# A helical minibinder for a carboxymuconolactone decarboxylase-like protein

The binder covered a mostly helical surface on a carboxymuconolactone decarboxylase-like domain-containing protein from Nectriaceae. Phenylalanine, leucine and valine side chains lay there among glutamates, glutamines and a few basic residues, and the 64-residue binder set two helices against them.

Target sequence: MSQDQEFNETFKKGLAVRGEVLGEQYVTKAVESLQNEYWRPAQELITEYAWGTVWTRPGLDRKQRSLLTLAFLTAQKAYPELALHTKGALRNGLTEVEIREAILQSMIYLGVPVGIEAMRVTEKAIKEFQAENSAEASQAQSS

Starting binder sequence: PSLEQLKKNERFYKRLLRALKEVEDEGKESGNKSRARTVKALMKVVRKELKKVQKQIAEAEAAS

Computed backbone of the complex, before any changes:
């Protein structure tokens, strides 16, 4: 990203949408990677192309987009991204049951071994998300 | 990171905060309260990172 240029509109919109879907704490790490010259072009592309362009389209809501994303990440065995998007799905209102059912649906077309690993990854992400929300709730009540 | 890199990071965060303020203001004016709230939270995170970088710059300049 040029030091002297304004952020384009697609990038600004994408960063906001990314925060709405994945949570502001995840966006912190993405913002930090924008300072890394090796990562910056990839993060700019992701923010603009995925979040500013596709996730903003009408026709599917965010829950529906999250379900598709979980299925594709399962198929690609992209487990770090699967964990991240599982937390995003919960933030967007998908339940633990809906996430489980998406993996089961994917499993019958992708194969049981792939589905078993996706079950493990999503279960861990769900537990982490629940722990994070409990810790944040306790801190907010004590302040 | 070098002092040069720290100053680049500081300029980047300042620029990002200005951009996010524009998005927040647009959200408020259009009645998109969810967008405005999310962007406000993002700005808080970016301000925290900017403060860290500014402290590192001050430390590096004091050591030179």
């Amino acid at each position: 990203m040029s030091q002297d240029q304004e952020f384009n509109e697609t990038f600004k919109k994408g960063l906001a949408v990314r925060g709405e879907v994945l949570g502001e704490q995840y966006v912190t790490k993405a913002v930090e990677s924008l300072q890394n010259e090796y990562w910056r072009p990839a993060q700019e592309l992701i923010t603009e192309y995925a979040w500013g362009t596709v996730w903003t389209r009408p026709g599917l809501d965010r829950k529906q987009r999250s379900l598709l994303t979980l299925a594709f990440l399962t198929a690609q065995k992209a487990y770090p991204e699967l964990a991240l998007h599982t937390k995003g799905a919960l933030r967007n209102g998908l339940t633990e049951v809906e996430i489980r059912e998406a993996i089961l649906q994917s499993m019958i077309y992708l194969g049981v071994p792939v589905g078993i690993e996706a079950m493990r990854v999503t279960e861990k992400a769900i537990k982490e998300f629940q722990a994070e929300n409990s810790a944040e709730a306790s801190q907010a009540q004590s302040s | 990171p070098s002092l040069e890199q720290l100053k680049k990071n500081e300029r980047f965060y300042k620029r990002l905060l200005r951009a996010l303020k524009e998005v927040e203001d647009e959200g408020k004016e259009s009645g998109n309260k969810s967008r405005a709230r999310t962007v406000k939270a993002l700005m808080k995170v970016v301000r925290k990172e900017l403060k860290k970088v500014q402290k590192q710059i001050a430390e590096a300049e004091a050591a030179s």

All structures and binding outcomes here were predicted by computer, and none was measured.

## Around the target's Phe7, Lys12 and Glu20

Arginine in place of the binder's Glu22 was expected to reduce affinity relative to the starting design. This glutamate, on helix 1, had formed a salt bridge with the target's Lys12. The mutant could not be placed reliably on the target, but reversing the charge probably turned an attraction into a repulsion.

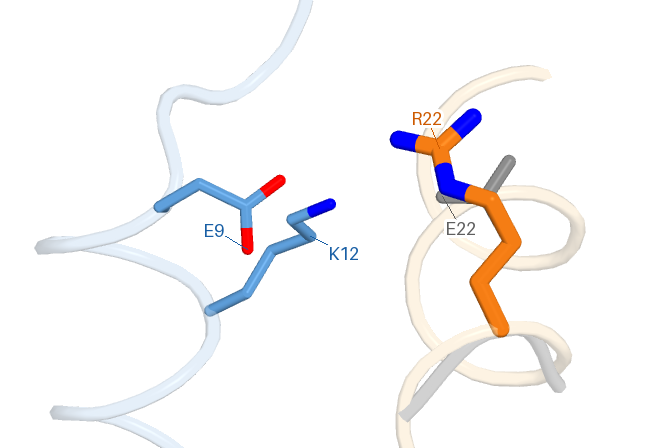
Arginine (orange) in place of Glu22 (gray), with the target's Glu9 and Lys12 in blue. Throughout, dashed lines are the polar contacts of just the one model drawn; the discussion ignores those that don't recur across predictions.

Lysine in place of the neighbouring Val23 also lowered predicted affinity. Valine had rested against the target's Lys12, whose long hydrocarbon stem can accept a nonpolar partner. The new contacts were uncertain, though a second positive charge so near Lys12 was a plausible cause.

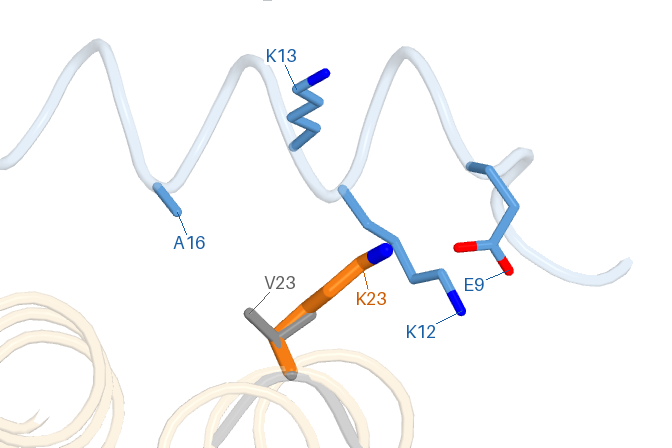
Lysine in place of Val23, laid onto the earlier design's pose, with target Glu9, Lys12, Lys13 and Ala16.

With aspartate in place of Ala19, affinity was expected to fall. This small helix 1 residue had fitted against the target's Phe7 and Lys12. No dependable arrangement emerged for the mutant; a carboxylate may have been costly to bury beside an aromatic ring, even with a lysine nearby.

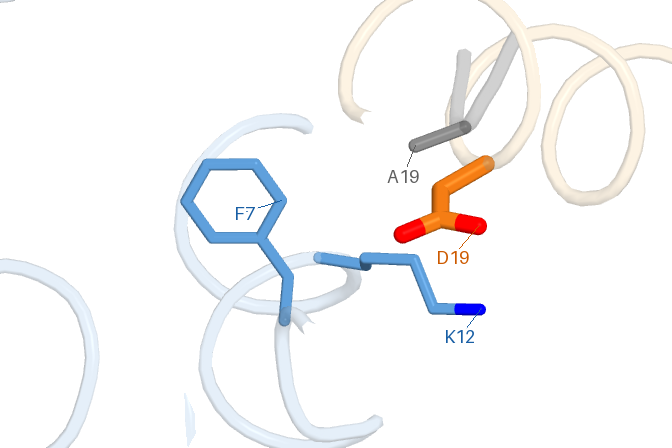
Aspartate in place of Ala19, with target Phe7 and Lys12.

Tryptophan in place of Arg15, one turn earlier, was predicted to weaken binding. Arginine had lain against the target's Gln3 and Phe7. A rigid indole may have fitted there less easily than a flexible chain, although the mutant's position was too uncertain to tell.

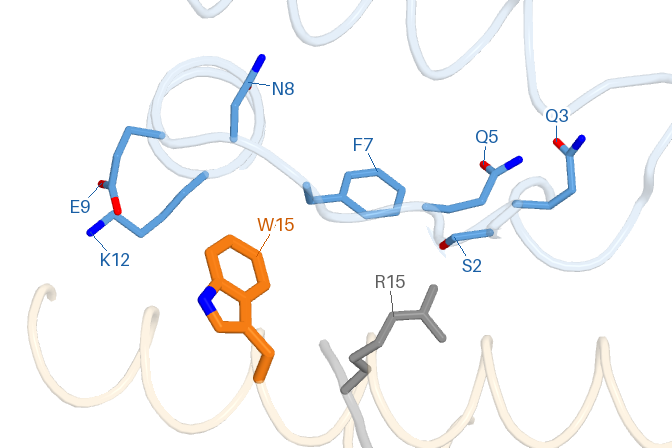
Tryptophan in place of Arg15, with target residues including Gln3, Gln5 and Phe7.

On helix 2, phenylalanine in place of Arg35 was expected to reduce affinity. Arginine had contacted the target's Ala16 and formed a salt bridge with its Glu20, despite lying near the positive Arg62 of the target. The mutant's contacts were unresolved, but phenylalanine could not supply that bridge, which probably mattered.

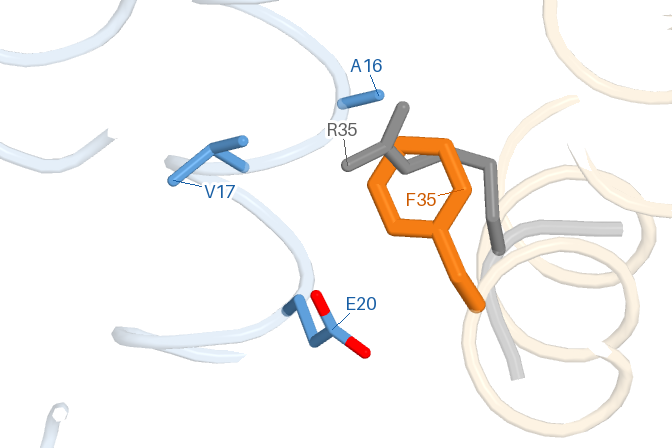
Phenylalanine in place of Arg35, with target Ala16, Val17 and Glu20.

Back on helix 1, glutamate in place of Ala19 reduced predicted affinity too. As with aspartate, no trustworthy pose resulted. Both acids added bulk and charge where alanine had met the target's Phe7 and Lys12, so either property could have been responsible. The starting design remained the best design so far.

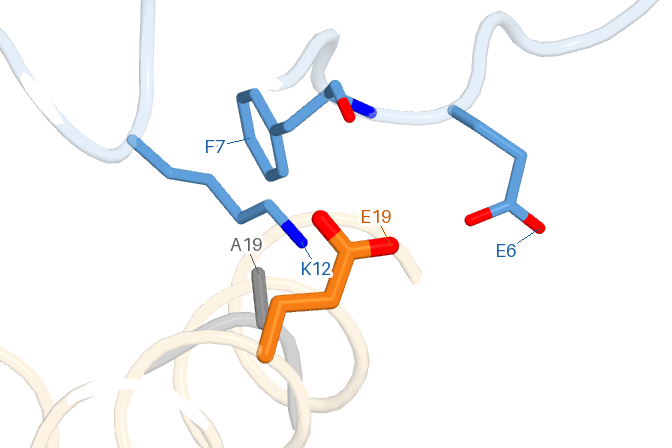
Glutamate in place of Ala19, with target Glu6, Phe7 and Lys12.

## The rim and the target's Glu24, Thr28 and Glu32

Glycine in place of Lys8, early in helix 1, left expected affinity about the same. Lysine had only grazed the target's Glu37, and glycine just reached its Gln3. Elsewhere, the binder's Val39 gained contact with target Ala16, while the binder's Tyr13 and Leu16 lost contact with target Val31, to no evident net effect.

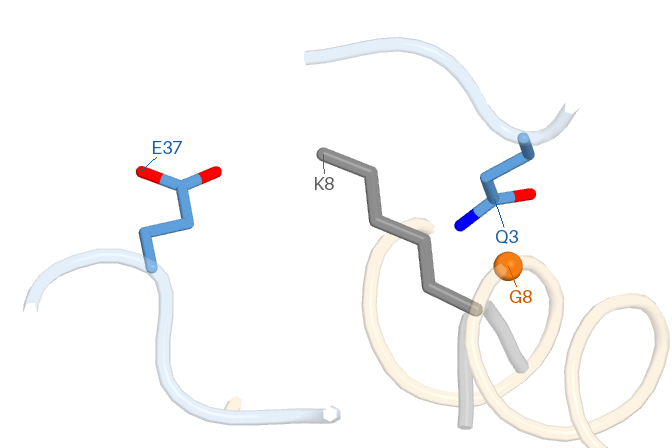
Glycine in place of Lys8, with target Gln3 and Glu37.

Lysine in place of Ala41, on helix 2, made little difference to predicted affinity. Both side chains leaned on the target's Glu24. Lysine formed no salt bridge with it, a reminder that neighbouring opposite charges need not pair.

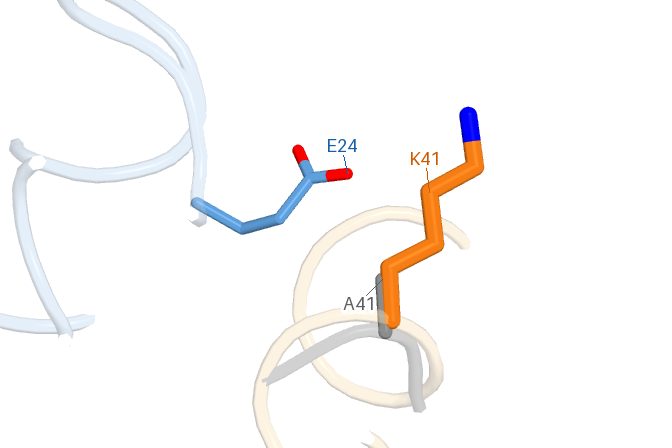
Lysine in place of Ala41, with target Glu24.

Affinity was likewise expected to hold steady with lysine in place of Gln56. This position lay far along helix 2, where neither side chain kept up any contact with the target, so the exchange presumably took place in solvent.

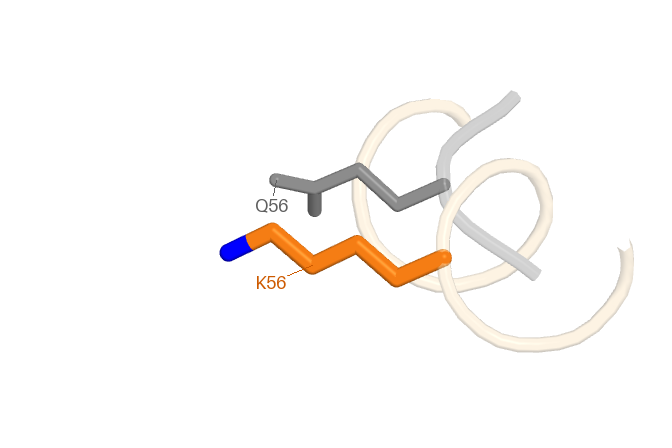
Lysine in place of Gln56, with no target residue close enough to be drawn.

Isoleucine in place of Val45 was predicted to be roughly neutral. From helix 2, valine had touched the target's Thr28, and the larger isoleucine reached its Glu24 as well. The binder's Glu22 also came near the like-charged target Glu9, which may have offset any benefit.

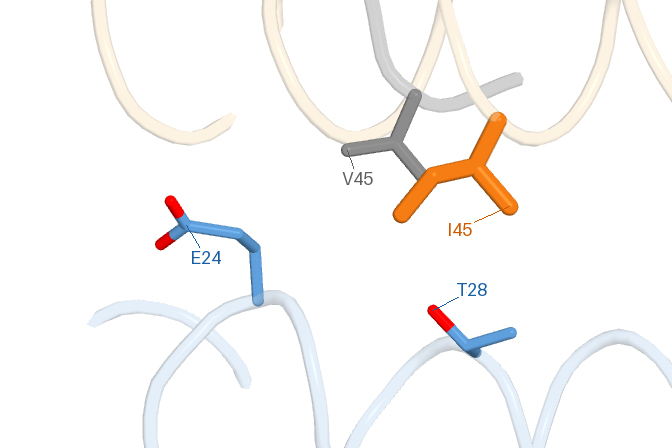
Isoleucine in place of Val45, with target Glu24 and Thr28.

A turn further on, arginine in place of Glu49 brought no appreciable change in expected affinity. Glutamate had touched the target's Thr28 and sat near its negative Glu32; arginine lay against Glu32 and formed a salt bridge. Exposed ion pairs often yield little because water competes for both partners, as may have happened here. None of these neutral edits was carried forward.

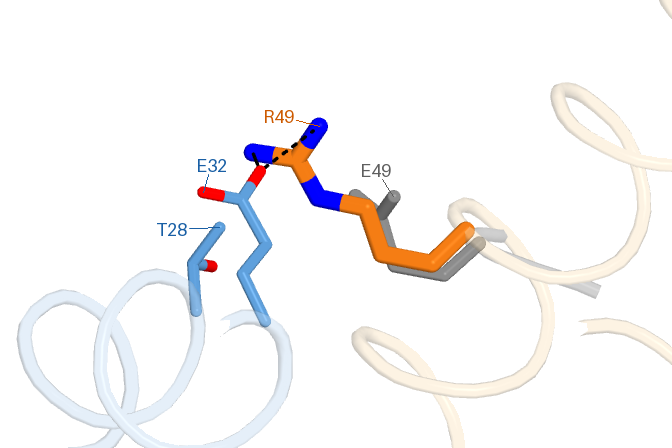
Arginine in place of Glu49, with target Thr28 and Glu32.

## Along the binder's second helix

Arginine in place of Ser34 was expected to enhance affinity. Serine had scarcely reached the target's Glu20, whereas arginine made hydrogen bonds to that residue's backbone and to target Asn92. These apparently outweighed the nearby positive charge of target Arg62. The binder's Phe12 also gained contact with target Gln3. This mutant became the best design so far.

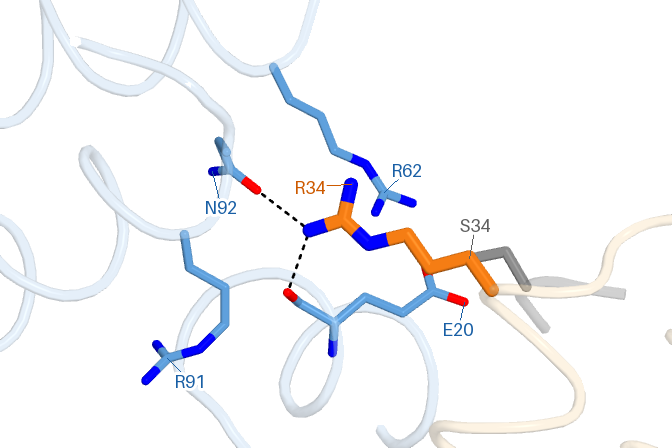
Arginine in place of Ser34, with target Glu20, Arg62, Arg91 and Asn92.

On that background, valine in place of Leu42 lowered predicted affinity. Leucine had nestled among the target's Leu15, Glu24 and Val27. The mutant had no well-defined placement, but valine, shorter by a carbon, probably filled this space less well.

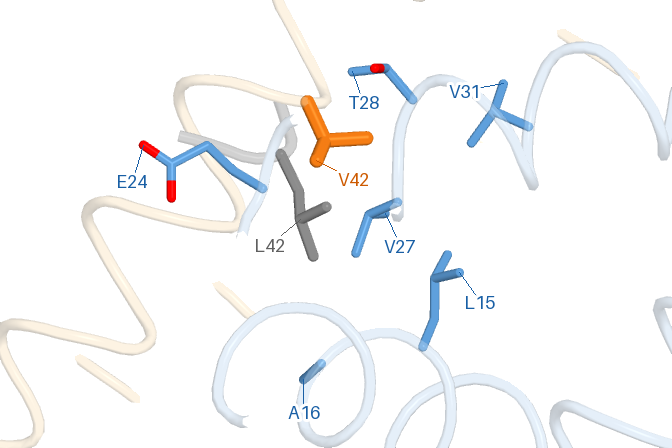
Valine in place of Leu42, with target residues including Leu15, Glu24 and Val27.

Isoleucine in place of Leu42 left expected affinity essentially unchanged. It retained contact with the target's Glu24 and Val27, though not Leu15, and the binder's Phe12 parted from target Gln3. Since isoleucine branches like valine but is as large as leucine, size seemed to matter more than branching. Leucine was kept.

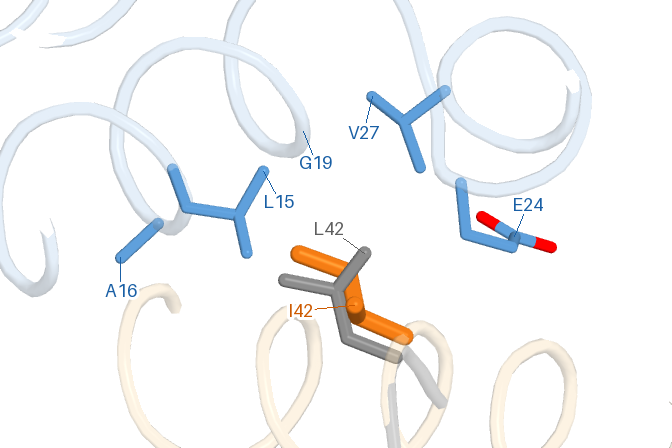
Isoleucine in place of Leu42, with target residues including Leu15, Glu24 and Val27.

Affinity was expected to rise with isoleucine in place of Glu49. Glutamate had by now lain against the like-charged target Glu32; isoleucine kept that contact without the repulsion and also reached target Val31. The binder's Phe12 lost contact with target Gln35. Arginine had earlier removed the same repulsion without benefit, so nonpolar contact with Val31 was the likelier explanation. Ile49 joined Arg34 in the best design so far.

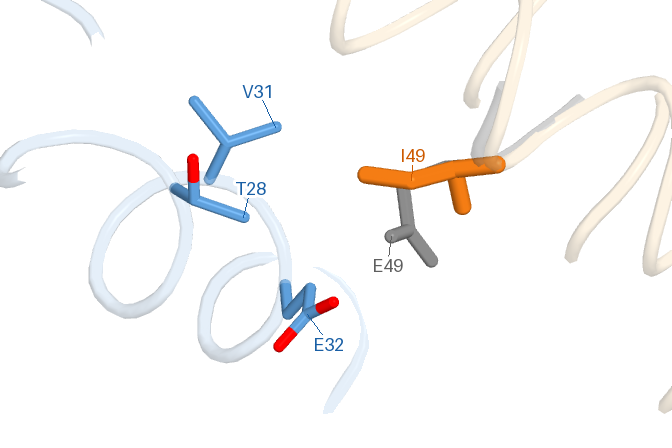
Isoleucine in place of Glu49, with target Thr28, Val31 and Glu32.

Valine in place of Arg35 was expected to reduce affinity greatly. The mutant's pose could not be trusted, but valine lacked both the length and the charge with which arginine had covered the target's Ala16 and paired with its Glu20. Together with the phenylalanine mutant, this suggested that a nonpolar side chain could not stand in for the salt bridge.

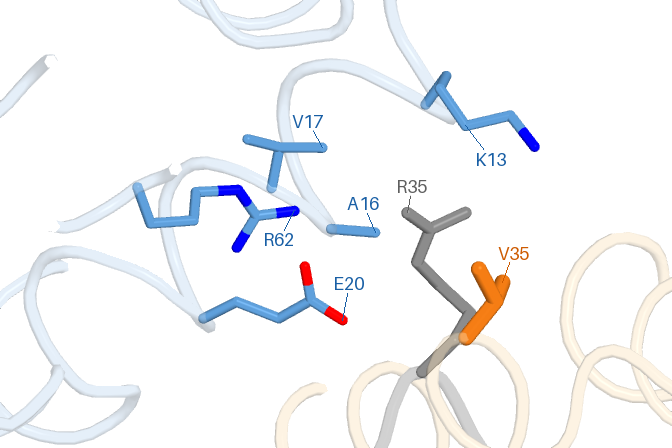
Valine in place of Arg35, with target residues including Ala16, Glu20 and Arg62.

## Around the target's Val31, Leu34 and Gln35

Methionine in place of Phe12, on helix 1, was expected to enhance affinity greatly. Both side chains contacted the target's Phe7 and Leu34, but methionine met target Gln35 where phenylalanine had met target Arg40. The binder's Tyr13 also gained contact with target Val31. A flexible nonpolar chain perhaps followed this surface better than a rigid ring and let its neighbour settle. The edit was carried forward.

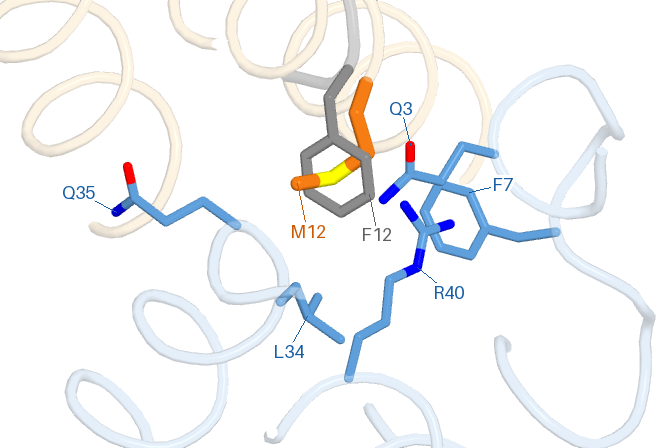
Methionine in place of Phe12, with target Gln3, Phe7, Leu34, Gln35 and Arg40.

Lysine in place of the adjacent Tyr13 caused a large drop in predicted affinity. Tyrosine had rested on the target's Val31 and Gln35, making hydrogen bonds to Gln35 and to the target backbone at Val31 and Glu32. Lysine kept only the Val31 contact and the Gln35 bond. The binder's Leu16 and Val46 now touched Val31, while its Leu42 left target Leu15. Losing the ring and the backbone bonds was the likely cost.

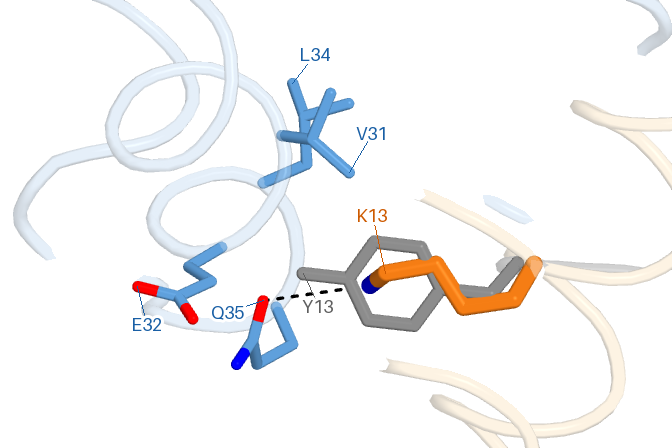
Lysine in place of Tyr13, with target Val31, Glu32, Leu34 and Gln35.

With glutamate in place of Val46, on helix 2, affinity was expected to fall sharply. Valine had merely brushed the target's Val31, whereas glutamate pressed against it. Helix 1 gained contacts with target Val31 and Phe7, but the binder's Met12 lost target Leu34, and its Tyr13 lost the hydrogen bonds to the target backbone. A charge against this nonpolar spot seemed to disturb the neighbouring interactions.

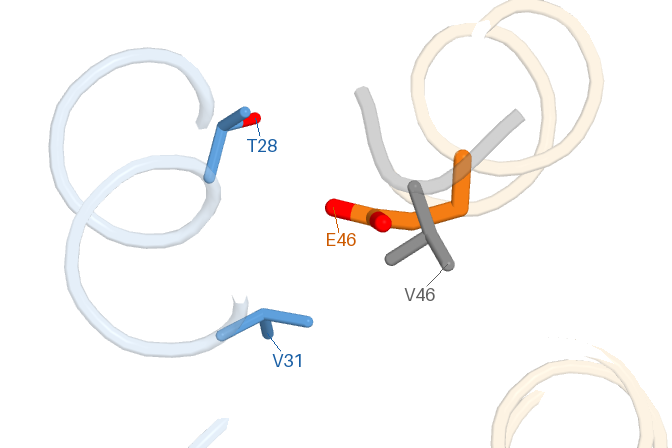
Glutamate in place of Val46, with target Thr28 and Val31.

## The interface as a whole

The best design overall carried methionine in place of Phe12, arginine in place of Ser34 and isoleucine in place of Glu49. Its predicted affinity was far above that of the starting design.

Final binder sequence: PSLEQLKKNERMYKRLLRALKEVEDEGKESGNKRRARTVKALMKVVRKILKKVQKQIAEAEAAS

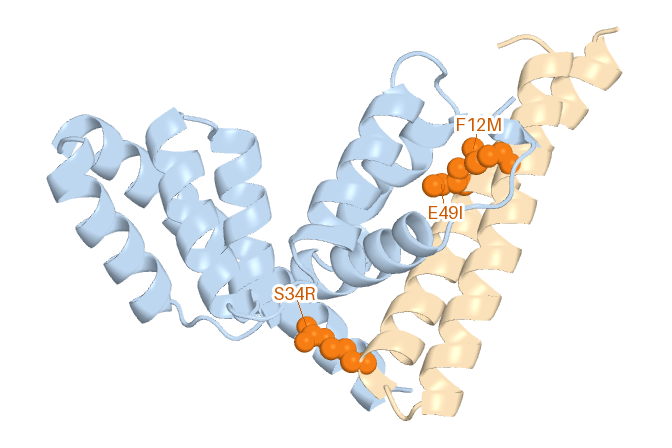
The final complex, with the target pale blue, the binder pale orange and side chains that differ from the start as orange spheres.

The predictions favored a binder that covered the target's Phe7, Val31 and Leu34 with flexible methionine at position 12, hydrogen-bonding tyrosine at 13 and nonpolar isoleucine at 49. Near the target's Glu20, they favored arginines at binder positions 34 and 35, for hydrogen bonds and a salt bridge respectively. Around the target's Lys12, they preferred the binder's small Ala19, acidic Glu22 and nonpolar Val23, while position 42 called for a nonpolar side chain of leucine's size.

They weighed against acids at binder positions 19 and 46, positive charges at 22 and 23, lysine at 13, tryptophan at 15, nonpolar residues at 35 and a smaller side chain at 42. Adding a positive charge at 41, 49 or 56 offered no expected gain in affinity.